User: The target is a bacterial type II toxin-antitoxin system HicB family antitoxin, or possibly one domain of it. How does this 63-residue minibinder sit against it?

Target: MNMKKFSKKIRCLSENPCNGELHLKTIKYKLNVKGKIIAIPDIEVWECNLCREHFYPYESSKKIDLYKQYSGKIMLRINPEIHSKLVQIAKKHHRSLNQEINYLLRKNTLTHKNTFFHH

Starting design: MLKIFFFFSKGKVVVVITQDGEPLLEFRKSSKSKEKLYRILLNILEQKEDGEKVEVYIFKEDQ

Structure prediction before any mutation:
């Protein structure tokens, strides 16, 4: 992560006096959305070693915002032949149907640089 | 160049820090006294490299 150009070492940014140093760590962020607690895995955060206050990299903040807006729960009608193939592919890869679908969607939505699914 | 944005809304402030157009940090604080917000700004200024230009932007929701 090349986020730090203004200082080689990040000191605490608290509104209270604090001479602590920020260290990057990964947490499971708990988010309350309309009374429902959602846990977001793999959130990087800068944590002060003295006051333990958290300061978020911009990308971490945006990931949290996405979970506030999108649940990931959708209903889709899929062609039965495609549905059968997805089940077979998931079994071959030793993962759930949901995991397989997310894998395939991730490959095609994160980048369209080079995919061999349709060569 | 550092740009520091303070967005005030509904008794909260969101602080965004960018450097050379790249967003670095975003964090939220509950409503803060002016003195405590100056502390945040000072902490950022003390950590910048000598000679780096800084711009501060303050946006307040009128409602």
């Amino acid at each position: 992560m090349n986020m730090k150009k203004f200082s080689k070492k990040i000191r605490c940014l608290s509104e209270n006096p604090c001479n602590g140093e920020l260290h990057l760590k990964t947490i499971k962020y708990k988010l309350n959305v309309k009374g429902k607690i959602i846990a977001i895995p793999d959130i990087e955060v800068w944590e002060c070693n003295l006051c333990r206050e958290h300061f978020y990299p911009y990308e971490s903040s945006k990931k949290i915002d996405l979970y506030k807006q999108y649940s990931g729960k959708i209903m889709l009608r899929i062609n039965p032949e495609i549905h059968s193939k997805l089940v077979q592919i998931a079994k071959k890869h030793h993962r759930s149907l949901n995991q397989e679908i997310n894998y395939l969607l991730r490959k095609n939505t994160l980048t369209h640089k080079n995919t061999f699914f349709h060569h | 160049m550092l740009k520091i944005f303070f967005f005030f809304s509904k008794g909260k402030v969101v602080v965004v820090i960018t450097q050379d157009g790249e967003p670095l940090l975003e964090f939220r604080k509950s409503s803060k006294s002016k003195e405590k917000l100056y502390r945040i700004l000072l902490n950022i200024l003390e950590q910048k490299e000598d000679g780096e230009k800084v711009e501060v932007y303050i946006f307040k929701e009128d409602q």

Expert: The binder's third strand pairs with the target backbone, L24 with target Y58 and E26 with target Y56. Its helix lies along the target loop from R11 to E15, while binder L2, Q19 and E49 gather around target F6. All structures and effects on binding here come from prediction, so treat them as plausible estimates rather than measurements.

User: What does the first trial, E to K at position 26, do?

Expert: Predicted affinity rises, making this the working design. Binder E26 forms a salt bridge with target K62 but sits near the like-charged D65. K26 keeps the strand pairing, bridges to target D65 and lies against Y58 and S61. Turning repulsion into attraction probably explains the gain.

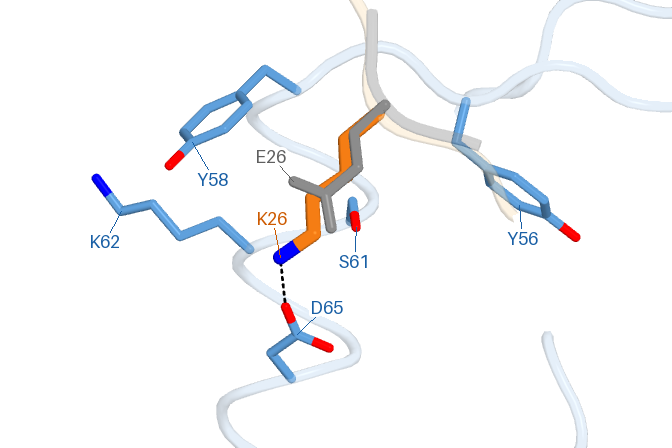
E to K at position 26, with the old side chain gray, the new one orange and target Y56, Y58, S61, K62 and D65 blue. Throughout, dashed lines are the polar contacts of just the one model drawn; the description keeps to bonds found in a majority of the models.

User: Next come L to I at position 25, K to M at 26, K to N at 36 and E to D at 52.

Expert: The calculation disfavors the set, so it is dropped. On the strand, binder I25 shifts from target M3 to W46, and M26 keeps the backbone pairing but has no charge for target D65. That lost salt bridge is a plausible cause, though it is not isolated.

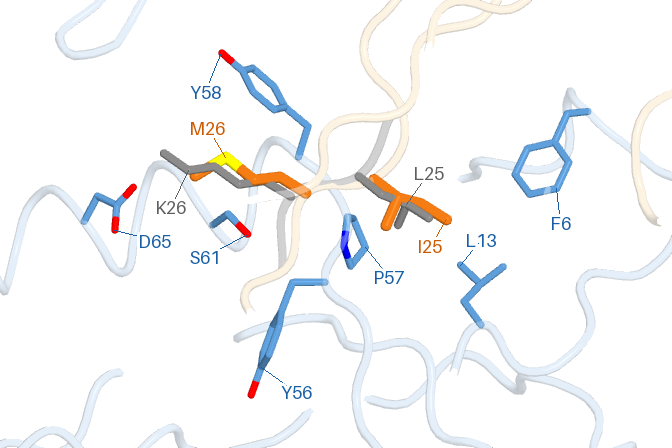
K to M at position 26 and L to I at 25, near target Y56, Y58, S61 and D65.

User: What about E to S at position 22, K to E at 36 and Q to M at 47?

Expert: Predicted affinity falls sharply, and no reliable complex emerges. In the binder's helix, E36 could repel target E15, and methionine cannot make Q47's side-chain hydrogen bond to the target R11 backbone. Both explanations are inferences from the unchanged working design.

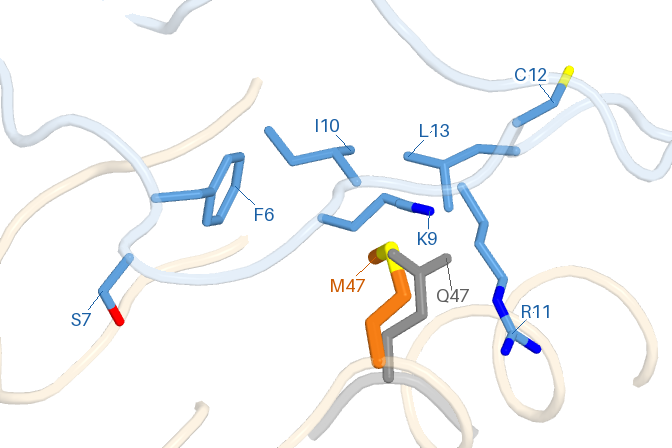
Q to M at position 47, near target F6, I10 and R11.

User: Take Q to K at position 19, F to W at 27, R to N at 39 and Q to N at 47.

Expert: These are favored by the calculation, and all are carried forward. Binder W27 reaches target L13 as well as F55, while N47 keeps the bond to the R11 backbone and adds contact with I10 and S7. Binder K19 and N39 hydrogen-bond to the backbone of target F6 and E15, respectively. The larger ring may fill its hydrophobic site better, but the credit is shared.

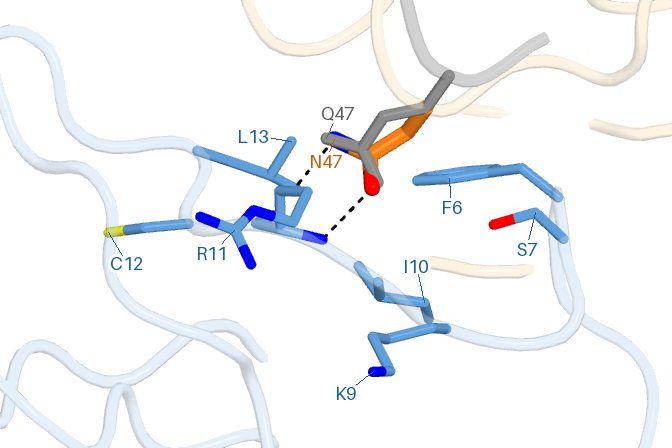
Q to N at position 47, near target F6, S7, I10 and R11.

User: And L to I at position 2 with N to F at 39?

Expert: The pair is strongly disfavored by the calculation and left out, with no dependable placement of the binder. Binder L2 only grazes target F6, whereas N39 bonds to the target E15 backbone. A bulky, nonpolar ring may suit that polar loop poorly.

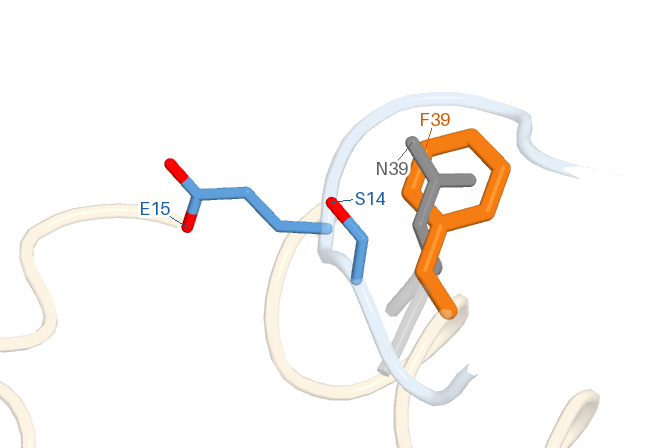
N to F at position 39, beside target S14 and E15.

User: How about L to F at position 2, L to M at 25, K to Y at 26 and N to R at 47?

Expert: Predicted affinity drops steeply, so none is kept. The pose is too uncertain to read, but binder Y26 cannot form the salt bridge with target D65, and R47 would bring positive charge near target R11.

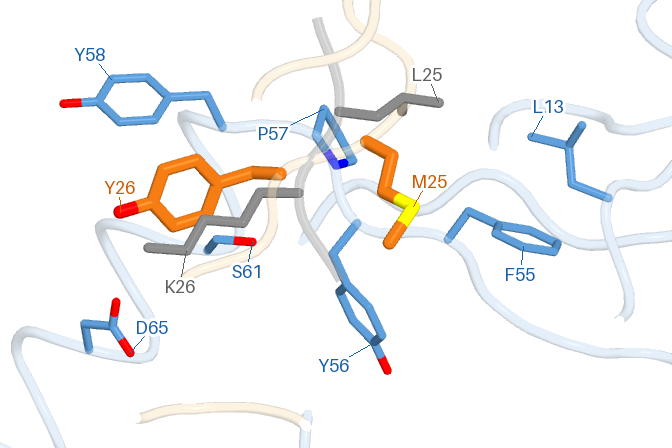
K to Y at position 26 and L to M at 25, near target Y56, P57, Y58 and D65.

User: What happens with S to K at position 30, I to M at 40 and E to D at 49?

Expert: The calculation favors them, and they join the working design. Binder M40 keeps the contact with target E15, K30 brushes E15, and D49 hydrogen-bonds to target S7. Binder N39 loosens from E15, while N43 gains a bond to the target N16 backbone and I44 meets target L13. The helix may be settling more snugly.

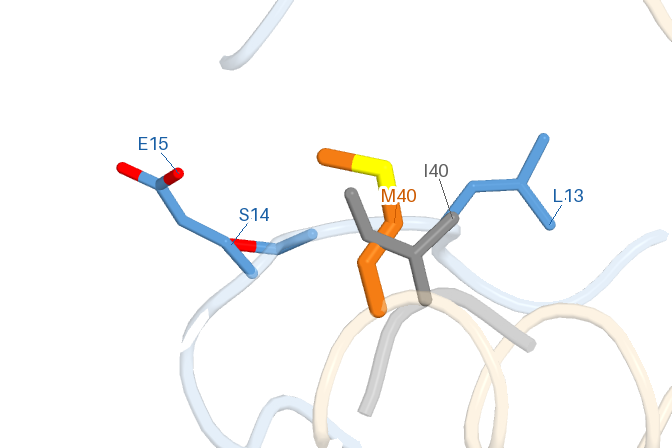
I to M at position 40, beside target L13, S14 and E15.

User: What does W to M at position 27 do alone?

Expert: Predicted affinity falls a long way, so W27 stays. Methionine still touches target F55 but loses L13, and binder N43 loses its bond to the target N16 backbone. The broad tryptophan ring seems to span a hydrophobic patch that a slim chain cannot cover.

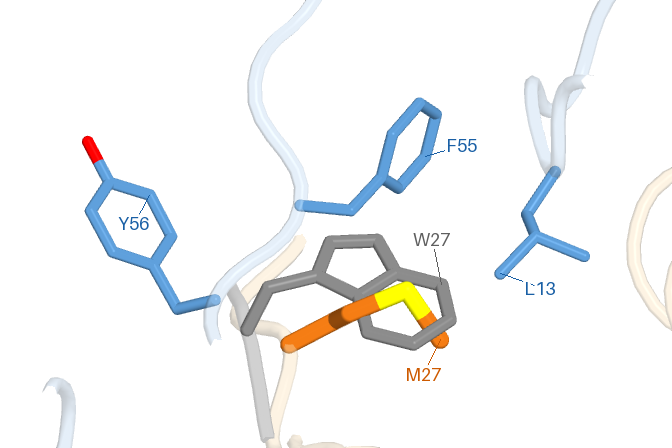
W to M at position 27, near target L13, F55 and Y56.

User: Consider L to Y at position 2, E to Y at 22 and N to Y at 39.

Expert: The calculation weighs heavily against this trial, and it is discarded. Binder Y2 gives up target F6, Y22 finds no lasting partner, and Y39 rests against target P17. These small contact changes do not explain so large a fall.

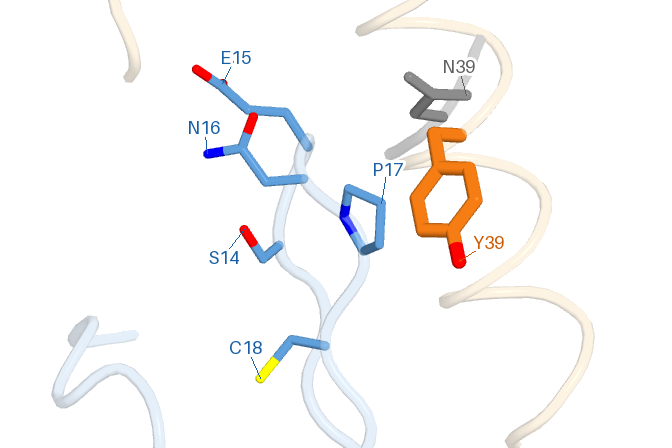
N to Y at position 39, near target S14, E15 and P17.

User: Now L to I at position 2 with E to R at 46?

Expert: Predicted affinity rises, and both replacements are kept. Binder E46 only skims target R11, but R46 lies along it and hydrogen-bonds to target N19 and the backbone of C12 and C18. Arginine's reach and hydrogen-bond donors apparently outweigh the like charge. Binder I2 loses target F6, so R46 is the likelier contributor, though it is not isolated.

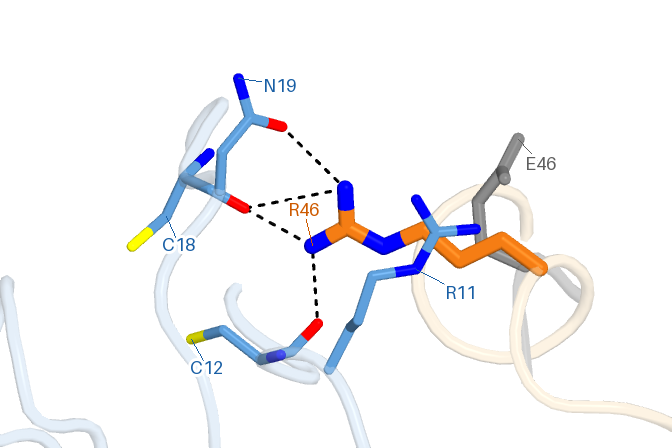
E to R at position 46, near target R11, C12, C18 and N19.

User: What of K to S at position 36, L to R at 37 and D to P at 62?

Expert: They are heavily disfavored by the calculation and set aside. The binder adopts a different pose, with its P62 against target Y56 and I64. Binder S36 loses lysine's contacts with target E15 and N16, and the charged R37 might disturb the binder's own core.

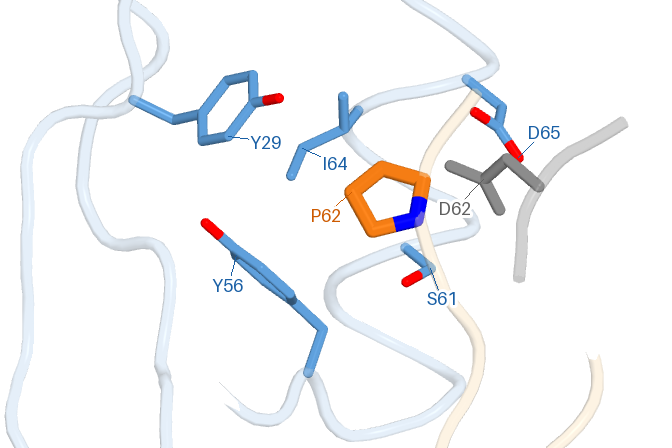
D to P at position 62, with the old binder laid onto the new pose, near target Y56 and I64.

User: Suppose K to S at position 36, M to V at 40 and K to A at 48.

Expert: Predicted affinity falls, leaving the working design as it is. Binder S36 and V40 still touch target E15, but the hydrogen bond from position 36 to target N16 disappears. Position 48 has no lasting target contact either way.

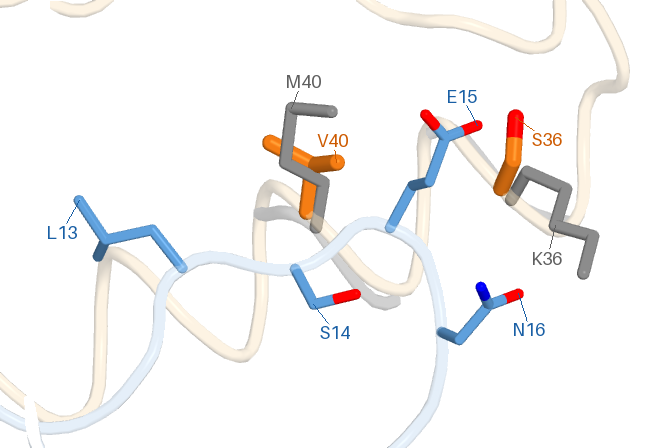
M to V at position 40 and K to S at 36, near target E15 and N16.

User: And just K to S at position 36 with M to V at 40?

Expert: This too is disfavored by the calculation, so the fall does not require A48. Binder S36 and N43 both lack their predecessors' bonds to target N16 in the working design, and binder K29 trades target E53 for E15. Shorter side chains may hold this loop less well.

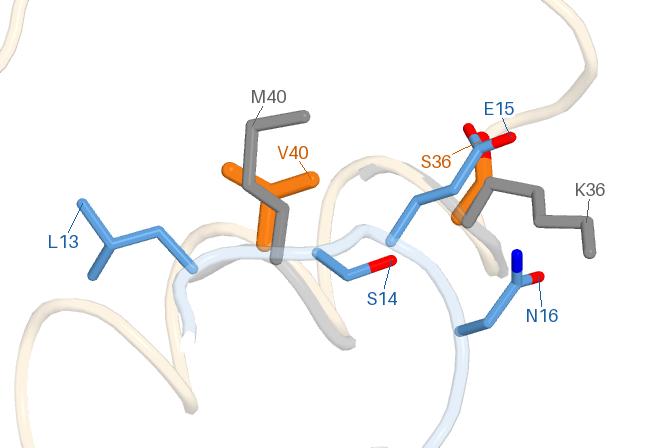
M to V at position 40 and K to S at 36, beside target L13, S14, E15 and N16.

User: Next are E to D at position 22, K to F at 36, N to K at 47 and D to K at 49.

Expert: A large fall in predicted affinity rules these out, and the binder finds no convincing position. Binder F36 cannot make lysine's hydrogen bond to target N16, while K47 and K49 would add positive charge near target K9 and R11.

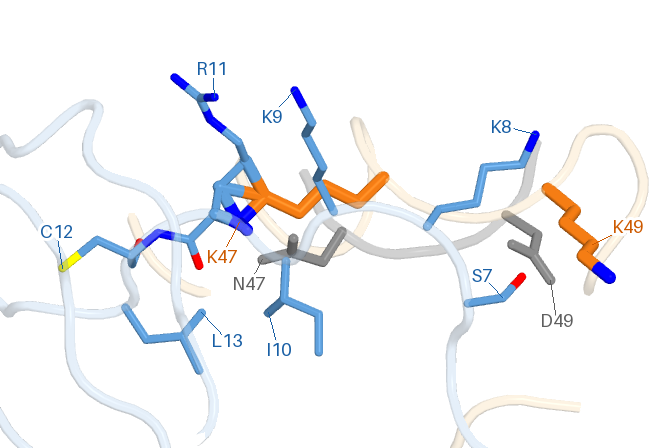
N to K at position 47 and D to K at 49, near target S7, K8, K9 and R11.

User: How do V to I at position 16, L to I at 24 and K to I at 29 fare?

Expert: Predicted affinity is about unchanged, and the working design stands. Binder I16 stays clear of the target, and I24 keeps the backbone bond to target Y58 while moving from M3 to K5 and F6. Binder I29 loses the salt bridge with target E53, suggesting that it is dispensable or compensated here.

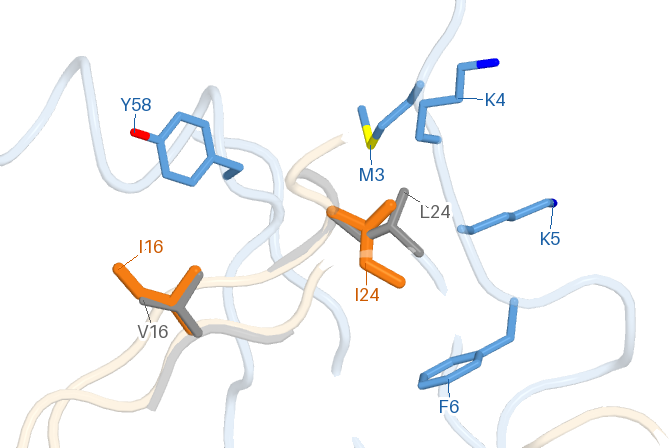
L to I at position 24 and V to I at 16, with target M3, K5, F6 and Y58.

User: What about E to L at position 22, L to F at 24, N to T at 39 and K to E at 48?

Expert: The calculation disfavors the combination, so it is not adopted. Binder L22 reaches target M1, F24 moves from target M3 to F6, and T39 touches target E15 through P17. However, binder L25 also leaves M3, and R46 loses its backbone bond to target R11, losses that may outweigh the additions.

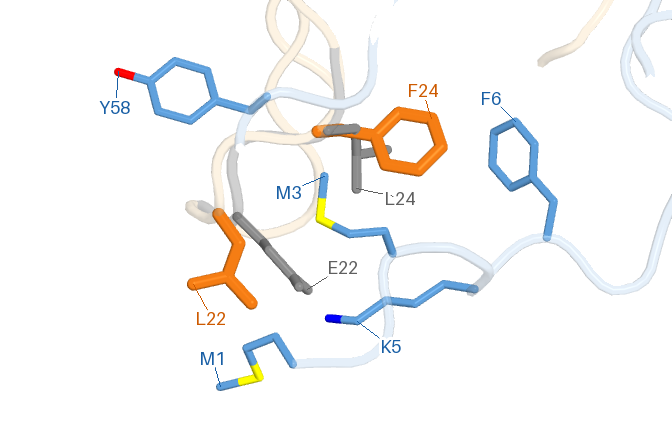
L to F at position 24 and E to L at 22, near target M1, M3, F6 and Y58.

User: And K to S at position 36 with I to V at 44?

Expert: Predicted affinity falls, and neither is retained. Binder V44 still meets target L13, but S36 again lacks the bond to target N16. This recurring loss points toward lysine's reach, although position 36 is never changed alone.

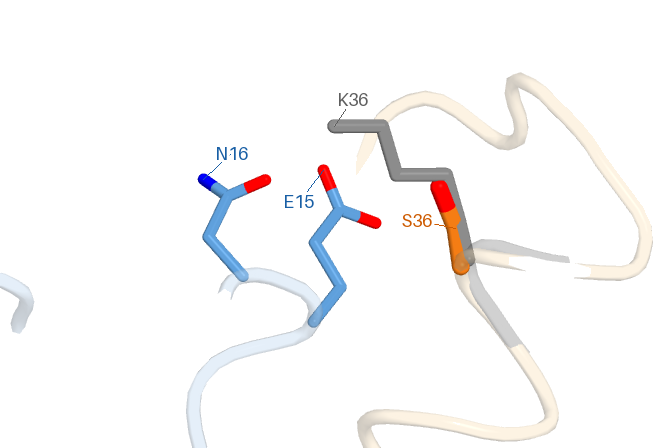
K to S at position 36, beside target E15 and N16.

User: Take P to L at position 23, L to D at 24, R to F at 28 and K to N at 29.

Expert: The calculation strongly disfavors them and yields no trustworthy pose, so they are dropped. Binder D24 would put a charge beside hydrophobic target M3, while F28 and N29 cannot form the salt bridges with target D65 and E53.

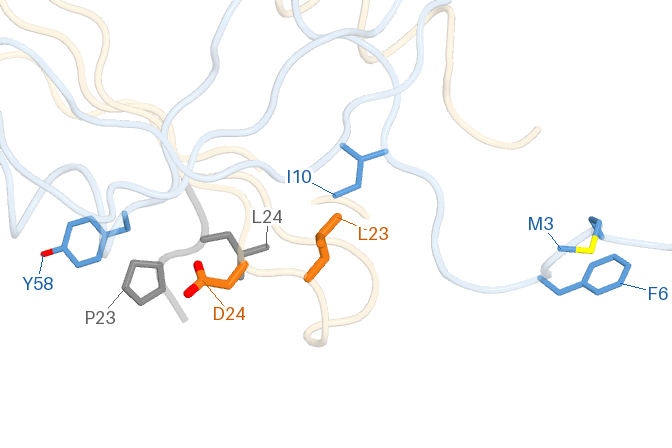
L to D at position 24 and P to L at 23, near target M3, F6 and Y58.

User: Which design is best overall, and what does this target want?

Expert: The working design from trial 10 is best, with a confidently modelled interface and predicted affinity far above the start.

Final design: MIKIFFFFSKGKVVVVITKDGEPLLKWRKKSKSKEKLYNMLLNILRNKDDGEKVEVYIFKEDQ

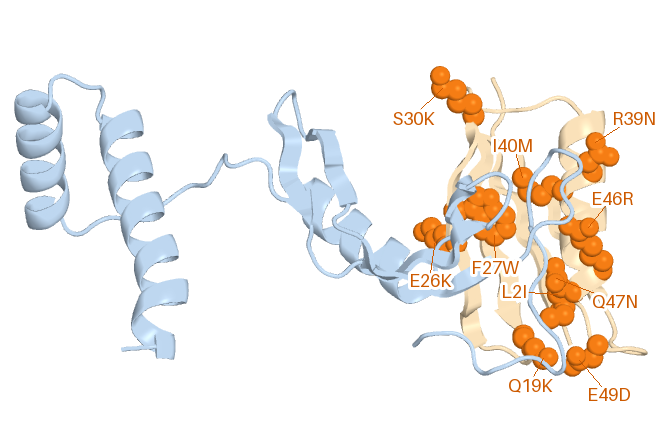
The whole final complex, with the target pale blue, the binder pale orange and side chains that differ from the start as orange spheres.

The predictions favor a binder strand paired with target Y56 and Y58, carrying an aliphatic side chain at 24, lysine at 26 for target D65, and tryptophan at 27 across target L13 and F55. Positions 26 and 27 have the clearest evidence, since each is changed alone.

On the binder's helix, they favor long side chains at 36 and 40 against target E15, with K36 also reaching N16. They also favor I44 against target L13, and the hydrogen-bonding N43, R46 and N47 along the target's loop backbone.

The predictions argue against shrinking W27 or removing the positive charge at 26. More tentatively, because these come in groups, avoid shortening K36, aromatic rings at 39, a charge at 24 and basic side chains at 47.